Nanobody variants against an HPr family phosphocarrier protein

The target is an HPr family phosphocarrier protein from Lentisphaerota.

Target sequence: MASSKVRVRNPKGIHVRPAGLIVSSIKDYEGKVEVVGREGKRASLQSVLSLLSLGLAEGDEVTVEVDGPDAEKVCEELSELFARHFDFPQQ

Starting nanobody, numbered sequentially along the chain: QVQLVESGGGLVQPGGSLRLSCAASGIILSEYNVGWYRQAPGKQRELVARSAVFGITLYADSVKGRFTISRDNDKSTVYLQMNSLKPEDTAVYYCNIEGVDDYGEVEYESWGQGTQVTVSS

Predicted complex (target, then binder):
């Protein structure tokens, strides 16, 4: 199992668009992927609704946990997505 | 109209190599998640390799270290380099592309018709 911490940098947080893009990036991954947000709340990264339930905002710390094939690499790459700027102009 | 054309399959001996190609027309490939899936007789279709639009690359555990997915956006082509092939890799291999909307739902998905890979001594 691999684990990595990162802070959300997207000004509007991990709202439905970035959540969907992140979840789609690991579609059909054979491993288990979870994220831990504020107050230890956990979500499966294989569900957009589960990820959204964390209410991740700009500056929030996220711990990404991966158990599966190539877990260290996948964990690092996913953590980078949480720090990404997803938004261009707001819609 | 989007078309996916796979090529490069065939019969190979154990330990051999093949490179599959999937020519994608009618799209800007860099905007799509791309992948290779396979289906052996009597089994469900399974993920082999996936290259997400943001650069995450996934491999099935059974092919890690032996297969490499890549893409050439200028040629609108997805590749699967398959090395150290085993009889267990025998299957029809399908190219897949997937576009998602702002809510993470599949907006567009397309599959090729498949190319047979047979690994037999």
């Amino acid at each position: 199992m691999a684990s990595s911490k990162v802070r959300v940098r997207n000004p509007k947080g991990i709202h439905v668009r970035p959540a969907g893009l992140i979840v789609s990036s690991i579609k059909d991954y054979e491993g288990k992927v979870e994220v831990v947000g504020r107050e230890g709340k956990r979500a499966s990264l294989q569900s957009v609704l589960s990820l959204l339930s964390l209410g991740l905002a700009e500056g929030d710390e996220v711990t990404v946990e991966v158990d599966g094939p190539d877990a260290e690499k996948v964990c690092e790459e996913l953590s980078e997505l949480f720090a990404r700027h997803f938004d261009f102009p707001q819609q | 109209q989007v078309q996916l054309v796979e090529s490069g399959g065939g019969l190979v001996q154990p330990g051999g190599s093949l490179r599959l190609s999937c020519a994608a027309s009618g799209i800007i490939l860099s905007e799509y998640n791309v992948g290779w899936y396979r289906q052996a007789p009597g089994k469900q279709r399974e993920l082999v390799a996936r290259s997400a639009v943001f650069g995450i690359t996934l491999y099935a555990d059974s092919v890690k270290g032996r297969f490499t997915i890549s893409r050439d956006n200028d040629k609108s082509t997805v590749y699967l380099q398959m090395n150290s092939l085993k009889p267990e890799d025998t299957a029809v291999y399908y190219c897949n592309i997937e576009g998602v909307d702002d809510y993470g739902e599949v907006e567009y998905e397309s599959w090729g018709q498949g190319t047979q890979v047979t690994v037999s001594s």

All structures and binding outcomes here are computed predictions, not measurements.

1. Q: Would you expect the binder mutation Asn33→Leu to loosen the nanobody's hold on the target? A: Yes, it is predicted to loosen, so the starting design remains the parent, the one on which new variants are built. Asn33, in CDR1, only grazes target Ser24, yet with leucine there is no reliable model of the complex. Leucine cannot hydrogen-bond through its side chain, which may make it a poor neighbour for the serine hydroxyl.

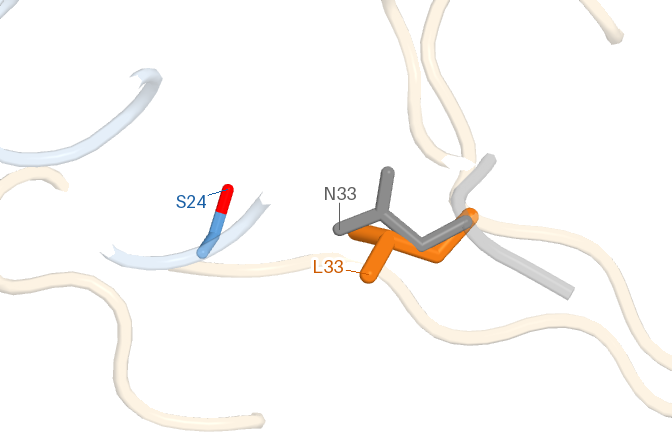
Asn33→Leu beside target Ser24, with the old side chain in gray, the new one in orange and the target in blue. Here and below, any dashes link polar atoms that lie close in one sampled model; the discussion ignores those that don't recur across predictions.

2. Q: How would you characterise the effect of Leu58→Ile with Tyr103→Leu on binding? A: Neutral: predicted binding is about the same, and the parent stays. In CDR2, Leu58 rests against target Ile26, Tyr29 and Val74, and isoleucine keeps all but Val74. In CDR3, leucine meets target Val16 as Tyr103 does. Binder Ile56 also loses its contact with target Leu81, but enough nonpolar packing seems to survive.

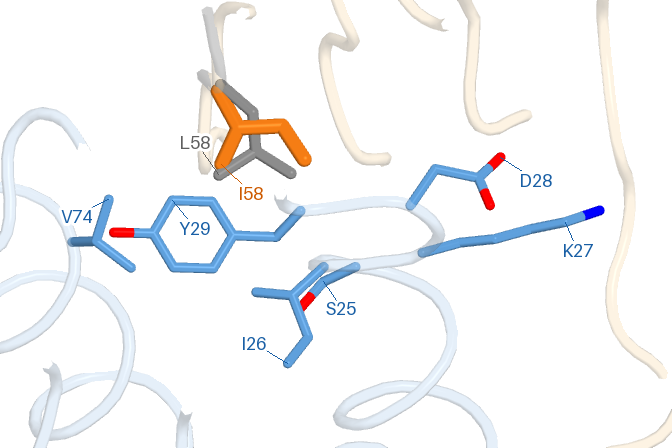
Leu58→Ile with target Ile26, Tyr29 and Val74.

3. Q: Is Gly55→Thr positive, negative or null for affinity? A: Strongly negative, by prediction, and it is dropped. Gly55 in CDR2 makes only glancing contact with target Glu77, and the variant cannot be placed on the target with confidence. Glycine fits tight spaces and unusual backbone angles, so a branched threonine may crowd the interface or strain the loop.

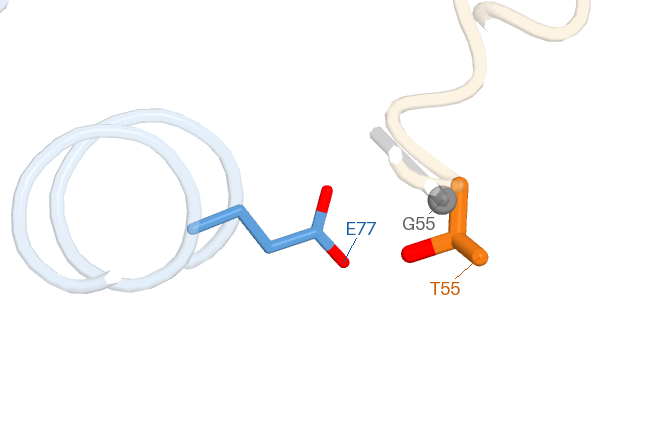
Gly55→Thr beside target Glu77.

4. Q: If Ala52→His, Phe54→Leu and Glu98→Tyr are made together, is the result a stronger or weaker binder? A: Weaker, as modelled, so the parent is retained. In the parent, Ala52 sits against target Ser25, Phe54 lies among target Leu21, Leu81, Arg84 and Phe86, and Glu98 in CDR3 forms a salt bridge with target Lys27. The variant has no dependable bound structure. Added bulk at 52, the missing ring at 54 and the lost charge at 98 could each contribute.

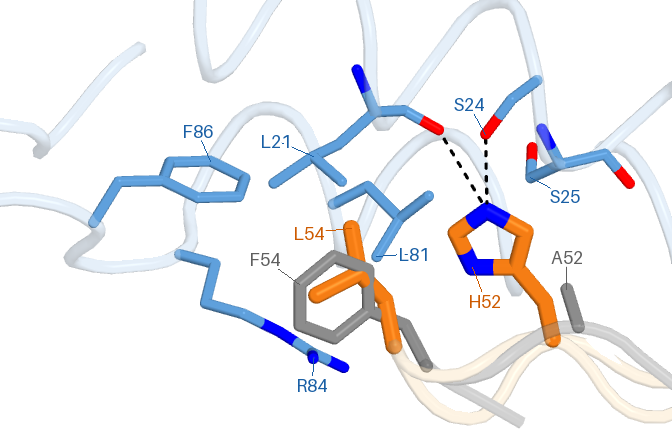
Phe54→Leu and Ala52→His with target Leu21, Ser25, Leu81, Arg84 and Phe86.

5. Q: Does the nanobody bind the target better with Tyr103→Asp? A: No, predicted binding is about the same, and Tyr103 stays. The tyrosine leans on target Val16, whereas aspartate scarcely reaches it. Since a short, charged side chain serves about as well, the tyrosine's contact probably contributes little.

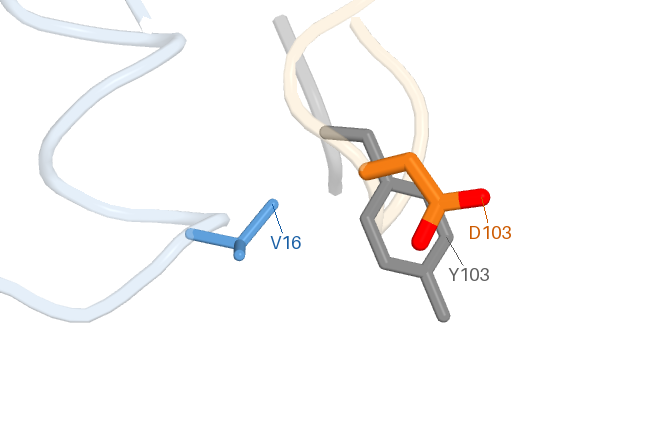
Tyr103→Asp beside target Val16.

6. Q: Would you expect Val53→Ile with Ile56→Leu to loosen the hold? A: No, the pair is predicted to tighten it, and this variant becomes the parent. Both positions lie in CDR2. Val53 has no lasting target contact, while the longer isoleucine just reaches target Leu21. At 56, leucine keeps target Glu77 and Leu78 and exchanges target Leu81 for Ile26. Branching farther from the backbone may suit this surface between helices, though neither mutation can be credited alone.

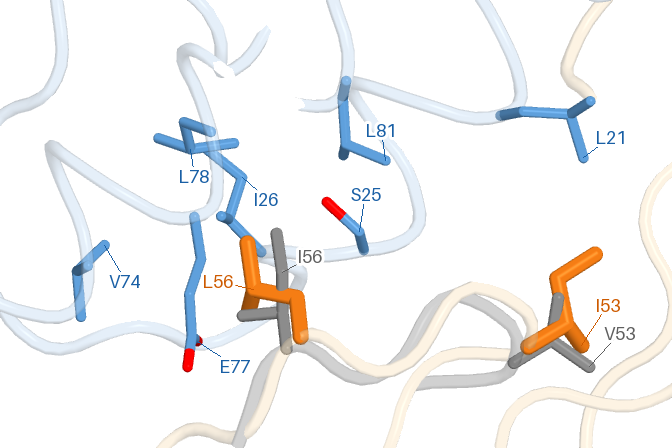
Ile56→Leu and Val53→Ile with target Leu21, Ile26, Glu77, Leu78 and Leu81.

7. Q: How would you characterise the effect of Ala52→Gln with Gly104→Tyr? A: Very unfavourable: predicted binding suffers greatly, and neither is kept. The parent's Ala52 contacts target Ser25, and its Gly104, in CDR3, skims target Val16, Gly20 and Val48. No convincing complex emerges for the variant. Both mutations put large side chains where tiny residues lie near the target, so crowding at either site is plausible.

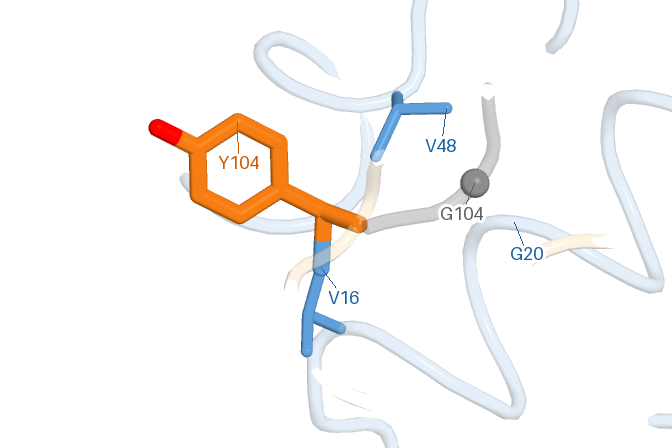
Gly104→Tyr with target Val16, Gly20 and Val48.

8. Q: Would you rate Asn33→His as positive, negative or null for affinity? A: Positive, the prediction says, and His33 is carried forward. In the current parent, Asn33 hydrogen-bonds to target Ser24. Histidine keeps that bond and also lays its ring against the serine. Added surface that can still hydrogen-bond may explain why it helps where leucine does not. Elsewhere, binder Val106 gains contact with target Lys27, framework Tyr37 and Leu47 stop packing against target Asp28, and binder Glu46 is no longer near the like charge of target Glu30.

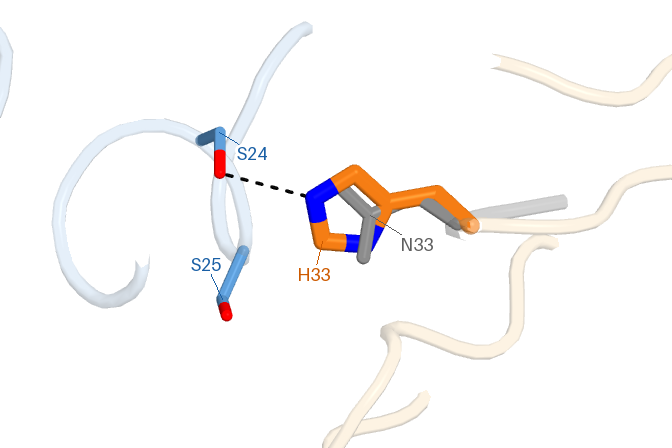
Asn33→His with target Ser24 and Ser25.

9. Q: With Arg50→Gly, Ile53→Glu and Phe54→Tyr, would you call the binder stronger or weaker? A: Much weaker, by prediction, and the parent stands. Arg50 in CDR2 hydrogen-bonds to the backbone of target Ser24 and Ser25, Ile53 brushes target Leu21, and Phe54 occupies the patch around target Leu21 and Leu81. The variant's placement is uncertain. Glycine cannot supply the arginine's bonds, and the other mutations bring a charge and a hydroxyl toward a largely nonpolar surface, so any of them may be responsible.

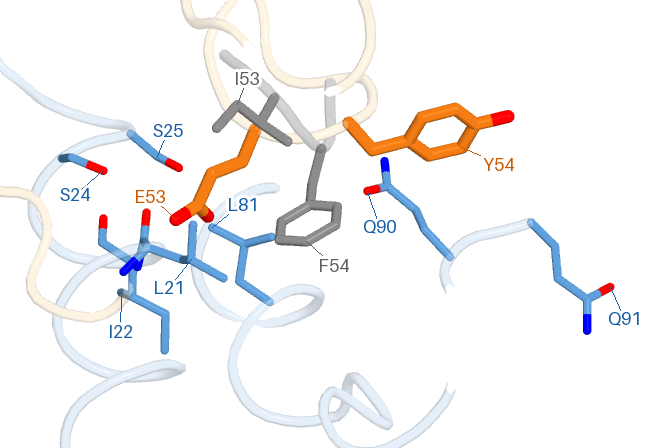
Phe54→Tyr and Ile53→Glu, overlaid on the parent's pose, with target Leu21, Ser25 and Leu81.

10. Q: Does the nanobody bind better with Ser30→Gly, Leu56→Tyr and Gly104→Glu? A: No, it is predicted to bind far worse, and all are discarded. Ser30 in CDR1 has no stable target contact, Leu56 nestles against target Ile26, Glu77 and Leu78, and Gly104 lightly touches target Gly20, Ser24 and Val48. With no trustworthy structure for the variant, excess bulk at 56 or 104 is only a reasonable guess.

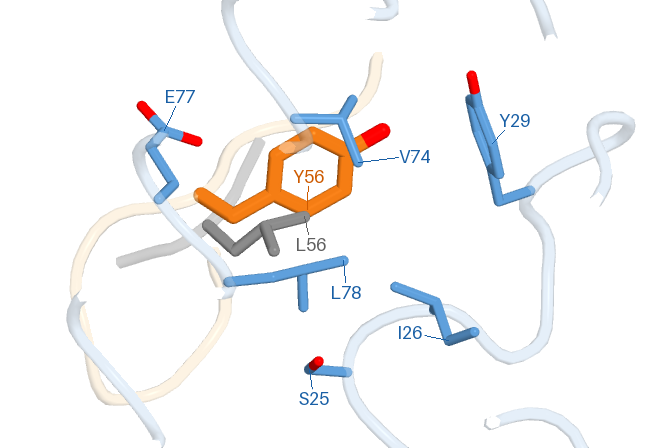
Leu56→Tyr with target Ile26, Glu77 and Leu78.

11. Q: Would you expect Ile53→Leu, Val100→Pro and Gly104→Pro to loosen the hold? A: Yes, the modelled hold loosens sharply, and the parent is unchanged. Leu53 grazes target Leu81 as well as Leu21, binder position 100 shifts from target Ser24 to Leu21, and Pro104 loses the glycine's light contacts. Binder Tyr103 and Val106 leave target Val16 and Lys27, respectively, although binder Leu58 gains target Val74 and binder Glu109 forms a salt bridge with target Lys27. Prolines restrict the backbone and may reshape CDR3 at a cost these gains cannot repay.

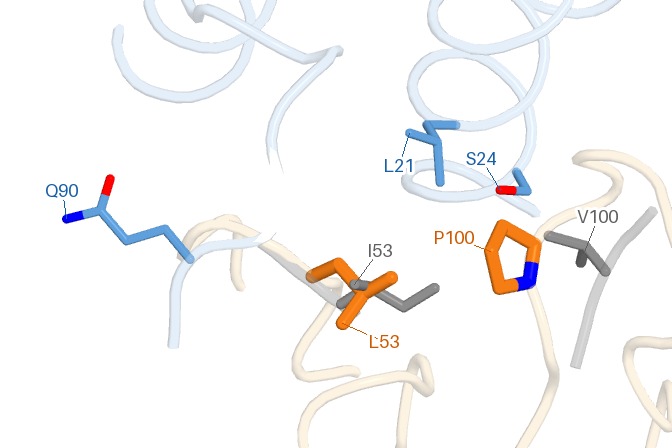
Val100→Pro and Ile53→Leu with target Leu21 and Ser24.

12. Q: How would you characterise the effect of Ser30→Arg, Arg50→Pro and Tyr103→Lys? A: Very unfavourable: computed binding falls steeply, and none is adopted. In the parent, Ser30 makes no regular contact, Arg50 bonds to the backbone of target Ser24 and Ser25, and Tyr103 meets target Val16. The variant finds no clear binding position. Pro50 is a natural suspect, since it cannot make those bonds and may distort its strand, but it is not tested alone.

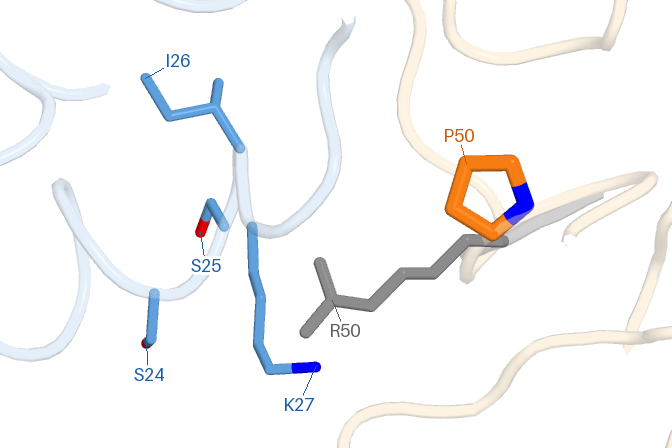
Arg50→Pro, overlaid on the parent's pose, with target Ser24 and Ser25.

13. Q: Is Phe54→Thr positive, negative or null for affinity? A: Strongly positive, by prediction, and this variant becomes the parent. Phe54 presses against target Leu21, Leu81, Arg84 and Phe86. Threonine gives up the packing with Arg84 and Phe86 but keeps the leucines, and it hydrogen-bonds to target Ser25 and, through its backbone, to target Arg84. Binder Ile53 now settles onto target Leu21, and binder Leu56 onto target Ser25. A small side chain with both a methyl and a hydroxyl seems to match this mixed surface and let CDR2 sit closer.

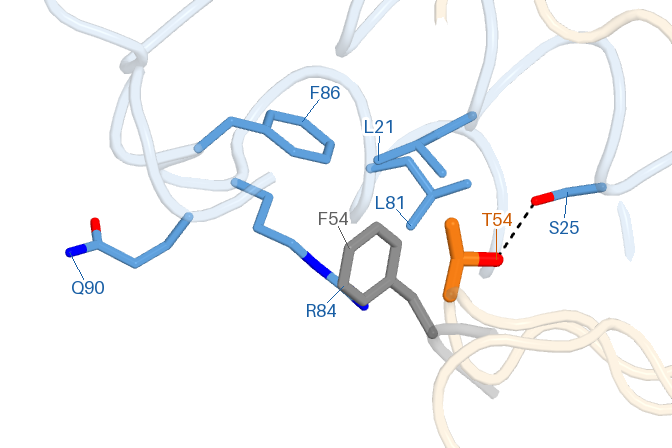
Phe54→Thr with target Leu21, Ser25, Leu81, Arg84 and Phe86.

14. Q: If Ala52→Val is made, is the result a stronger or weaker binder? A: Much weaker, as modelled, so Ala52 stays. The alanine's methyl group lies directly against target Ser25, and with valine no credible complex is predicted. That so modest an enlargement costs so much suggests there is little spare room, which also fits the variants carrying histidine or glutamine here.

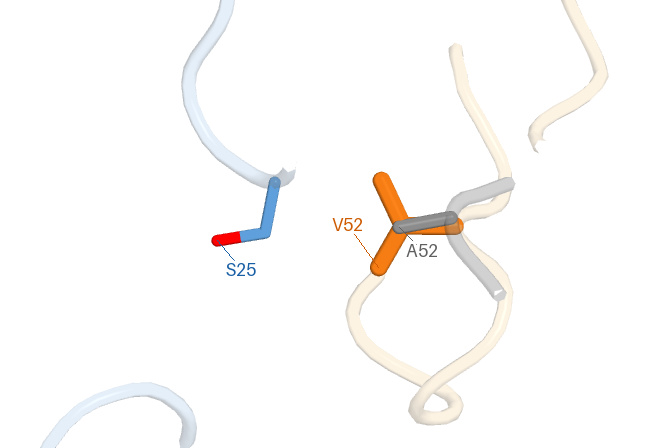
Ala52→Val beside target Ser25.

15. Q: Does the nanobody bind better with Thr54→Val? A: No, predicted binding is worse, and Thr54 is retained. Valine has nearly the same shape, with a methyl in place of the hydroxyl. It preserves the packing with target Leu21 and Leu81 and the backbone bond to target Arg84, but loses the hydrogen bond to target Ser25. That bond probably supplies part of threonine's advantage.

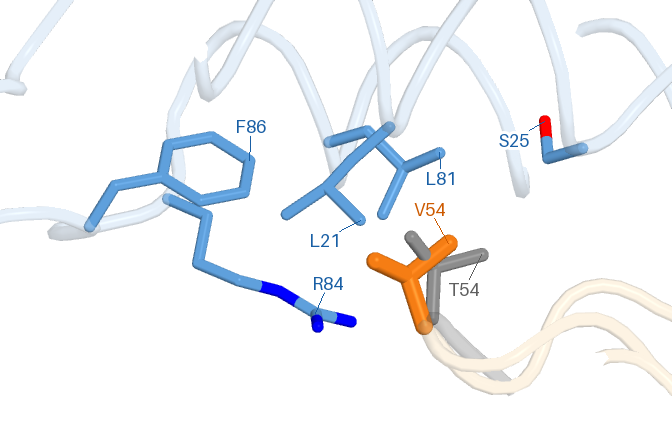
Thr54→Val with target Leu21, Ser25, Leu81 and Arg84.

16. Q: Would you expect Leu56→Asp with Gly104→Arg to loosen the hold? A: Yes, it is predicted to loosen greatly, and both are dropped. Leu56 fits against target Ser25, Ile26, Glu77 and Leu78, while Gly104 skims target Gly20 and Ser24. The variant cannot be positioned reliably. Aspartate would replace nonpolar packing with a negative charge near target Glu77, and arginine may be too large for position 104.

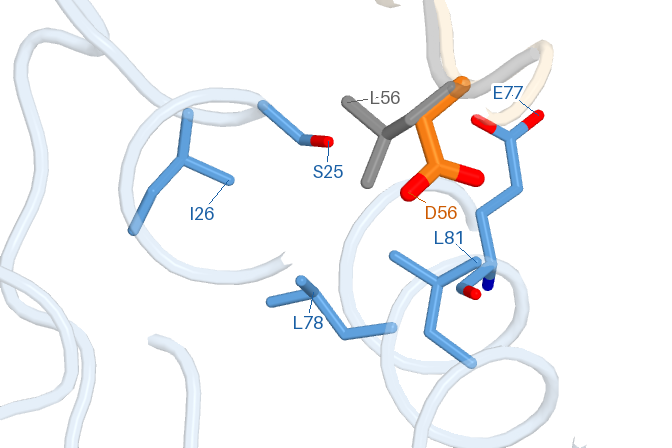
Leu56→Asp, overlaid on the parent's pose, with target Ser25, Ile26, Glu77 and Leu78.

17. Q: How would you characterise the effect of Leu56→Ile with Leu58→Phe? A: Very unfavourable: predicted binding suffers badly, and both leucines stay. Ile56 keeps target Glu77 and Leu78 but trades Ser25 and Ile26 for Leu81, while Phe58 meets target Ile26 and Tyr29 as leucine does. Binder Thr57 loses its backbone bond to target Glu77, and binder Glu98 and Val106 stop packing against target Lys27. Binder Arg50 gains a salt bridge to target Asp28 but nears the like charge of target Lys27. Either change of shape may be nudging the interface out of alignment.

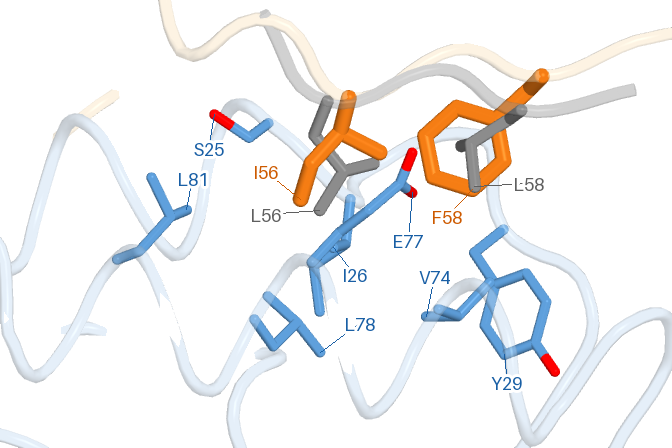
Leu56→Ile and Leu58→Phe with target Ser25, Ile26, Tyr29, Glu77, Leu78 and Leu81.

18. Q: Would you rate Arg50→Gln, Ala52→Asn and Tyr103→Val together as positive, negative or null for affinity? A: Strongly negative in the prediction, so the parent remains. Its Arg50 bonds to the backbone of target Ser24 and Ser25, Ala52 abuts target Ser25, and Tyr103 touches target Val16. The variant yields no dependable complex. Crowding at 52 would agree with the result for Ala52→Val, and the shorter Gln50 may fail to reach the target backbone.

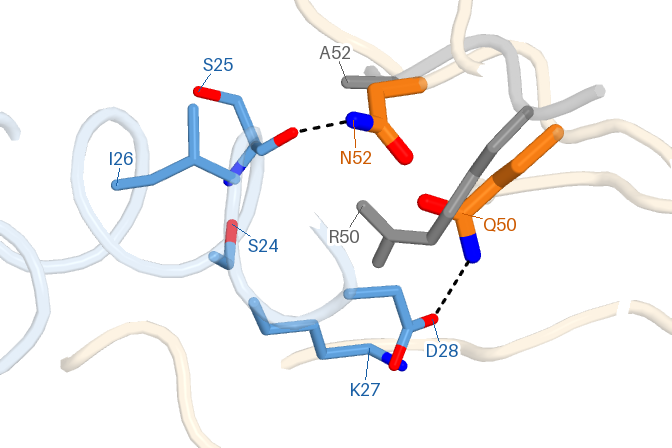
Arg50→Gln and Ala52→Asn with target Ser24, Ser25 and Lys27.

19. Q: With Asp101→Asn, Tyr103→Trp and Glu107→Val, would you call the binder stronger or weaker? A: Stronger, by prediction, and all three CDR3 mutations are kept. Where Tyr103 contacts only target Val16, tryptophan spreads across target Val16, Val48, Leu49 and Leu52, a nonpolar patch suited to its broad ring. Binder positions 101 and 107 make no lasting contact before or after. The new packing is a plausible cause, but it cannot be separated from the removal of their negative charges.

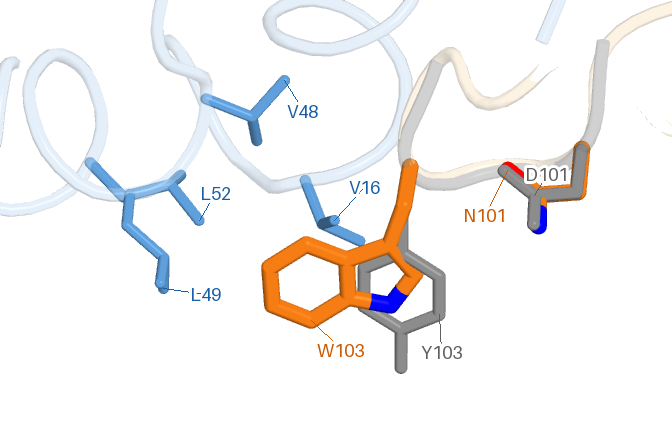
Tyr103→Trp and Asp101→Asn with target Val16, Val48, Leu49 and Leu52.

Variant 19 is the best design overall and is predicted to bind far better than the start, with a confidently modelled interface. It carries Asn33→His, Val53→Ile, Phe54→Thr, Ile56→Leu, Asp101→Asn, Tyr103→Trp and Glu107→Val.

Final sequence: QVQLVESGGGLVQPGGSLRLSCAASGIILSEYHVGWYRQAPGKQRELVARSAITGLTLYADSVKGRFTISRDNDKSTVYLQMNSLKPEDTAVYYCNIEGVNDWGEVVYESWGQGTQVTVSS

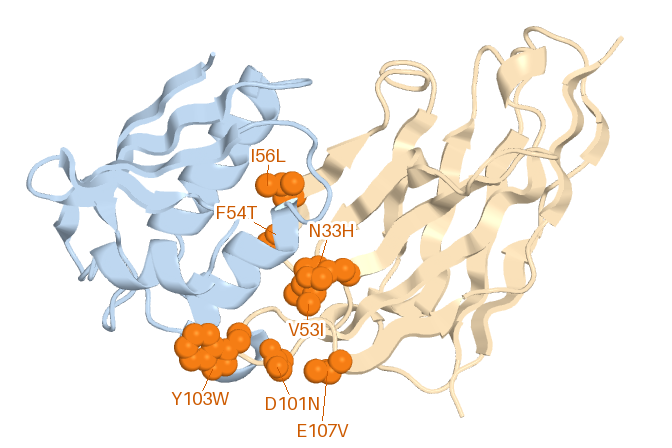
The final complex, with the target in pale blue, the binder in pale orange and side chains that differ from the start as orange spheres.

The predictions favour a binder whose CDR2 fits closely against the target helices bearing Leu21 to Ile26 and Lys73 to Leu81. They prefer a tiny alanine at 52 and, at 54, a threonine that both touches the target's leucines and hydrogen-bonds to its Ser25. Binder Ile53, Leu56 and Leu58 supply aliphatic packing, while Arg50 bonds to the target backbone and Thr57 to target Lys73 and Glu77.

Beyond CDR2, they favour a polar ring at binder position 33, facing target Ser24. The best design also lays Trp103 across the patch at target Val16, Val48, Leu49 and Leu52, and meets target Lys27 with the charge of Glu98 and the nonpolar side chain of Val106.

Single mutations argue against leucine at 33, valine at 52, loss of the hydroxyl at 54 and threonine in place of Gly55. Less certainly, because they appear only in combination, the predictions also discourage replacing Arg50 or Gly104, putting a charged or aromatic residue at 56, and introducing prolines into CDR3.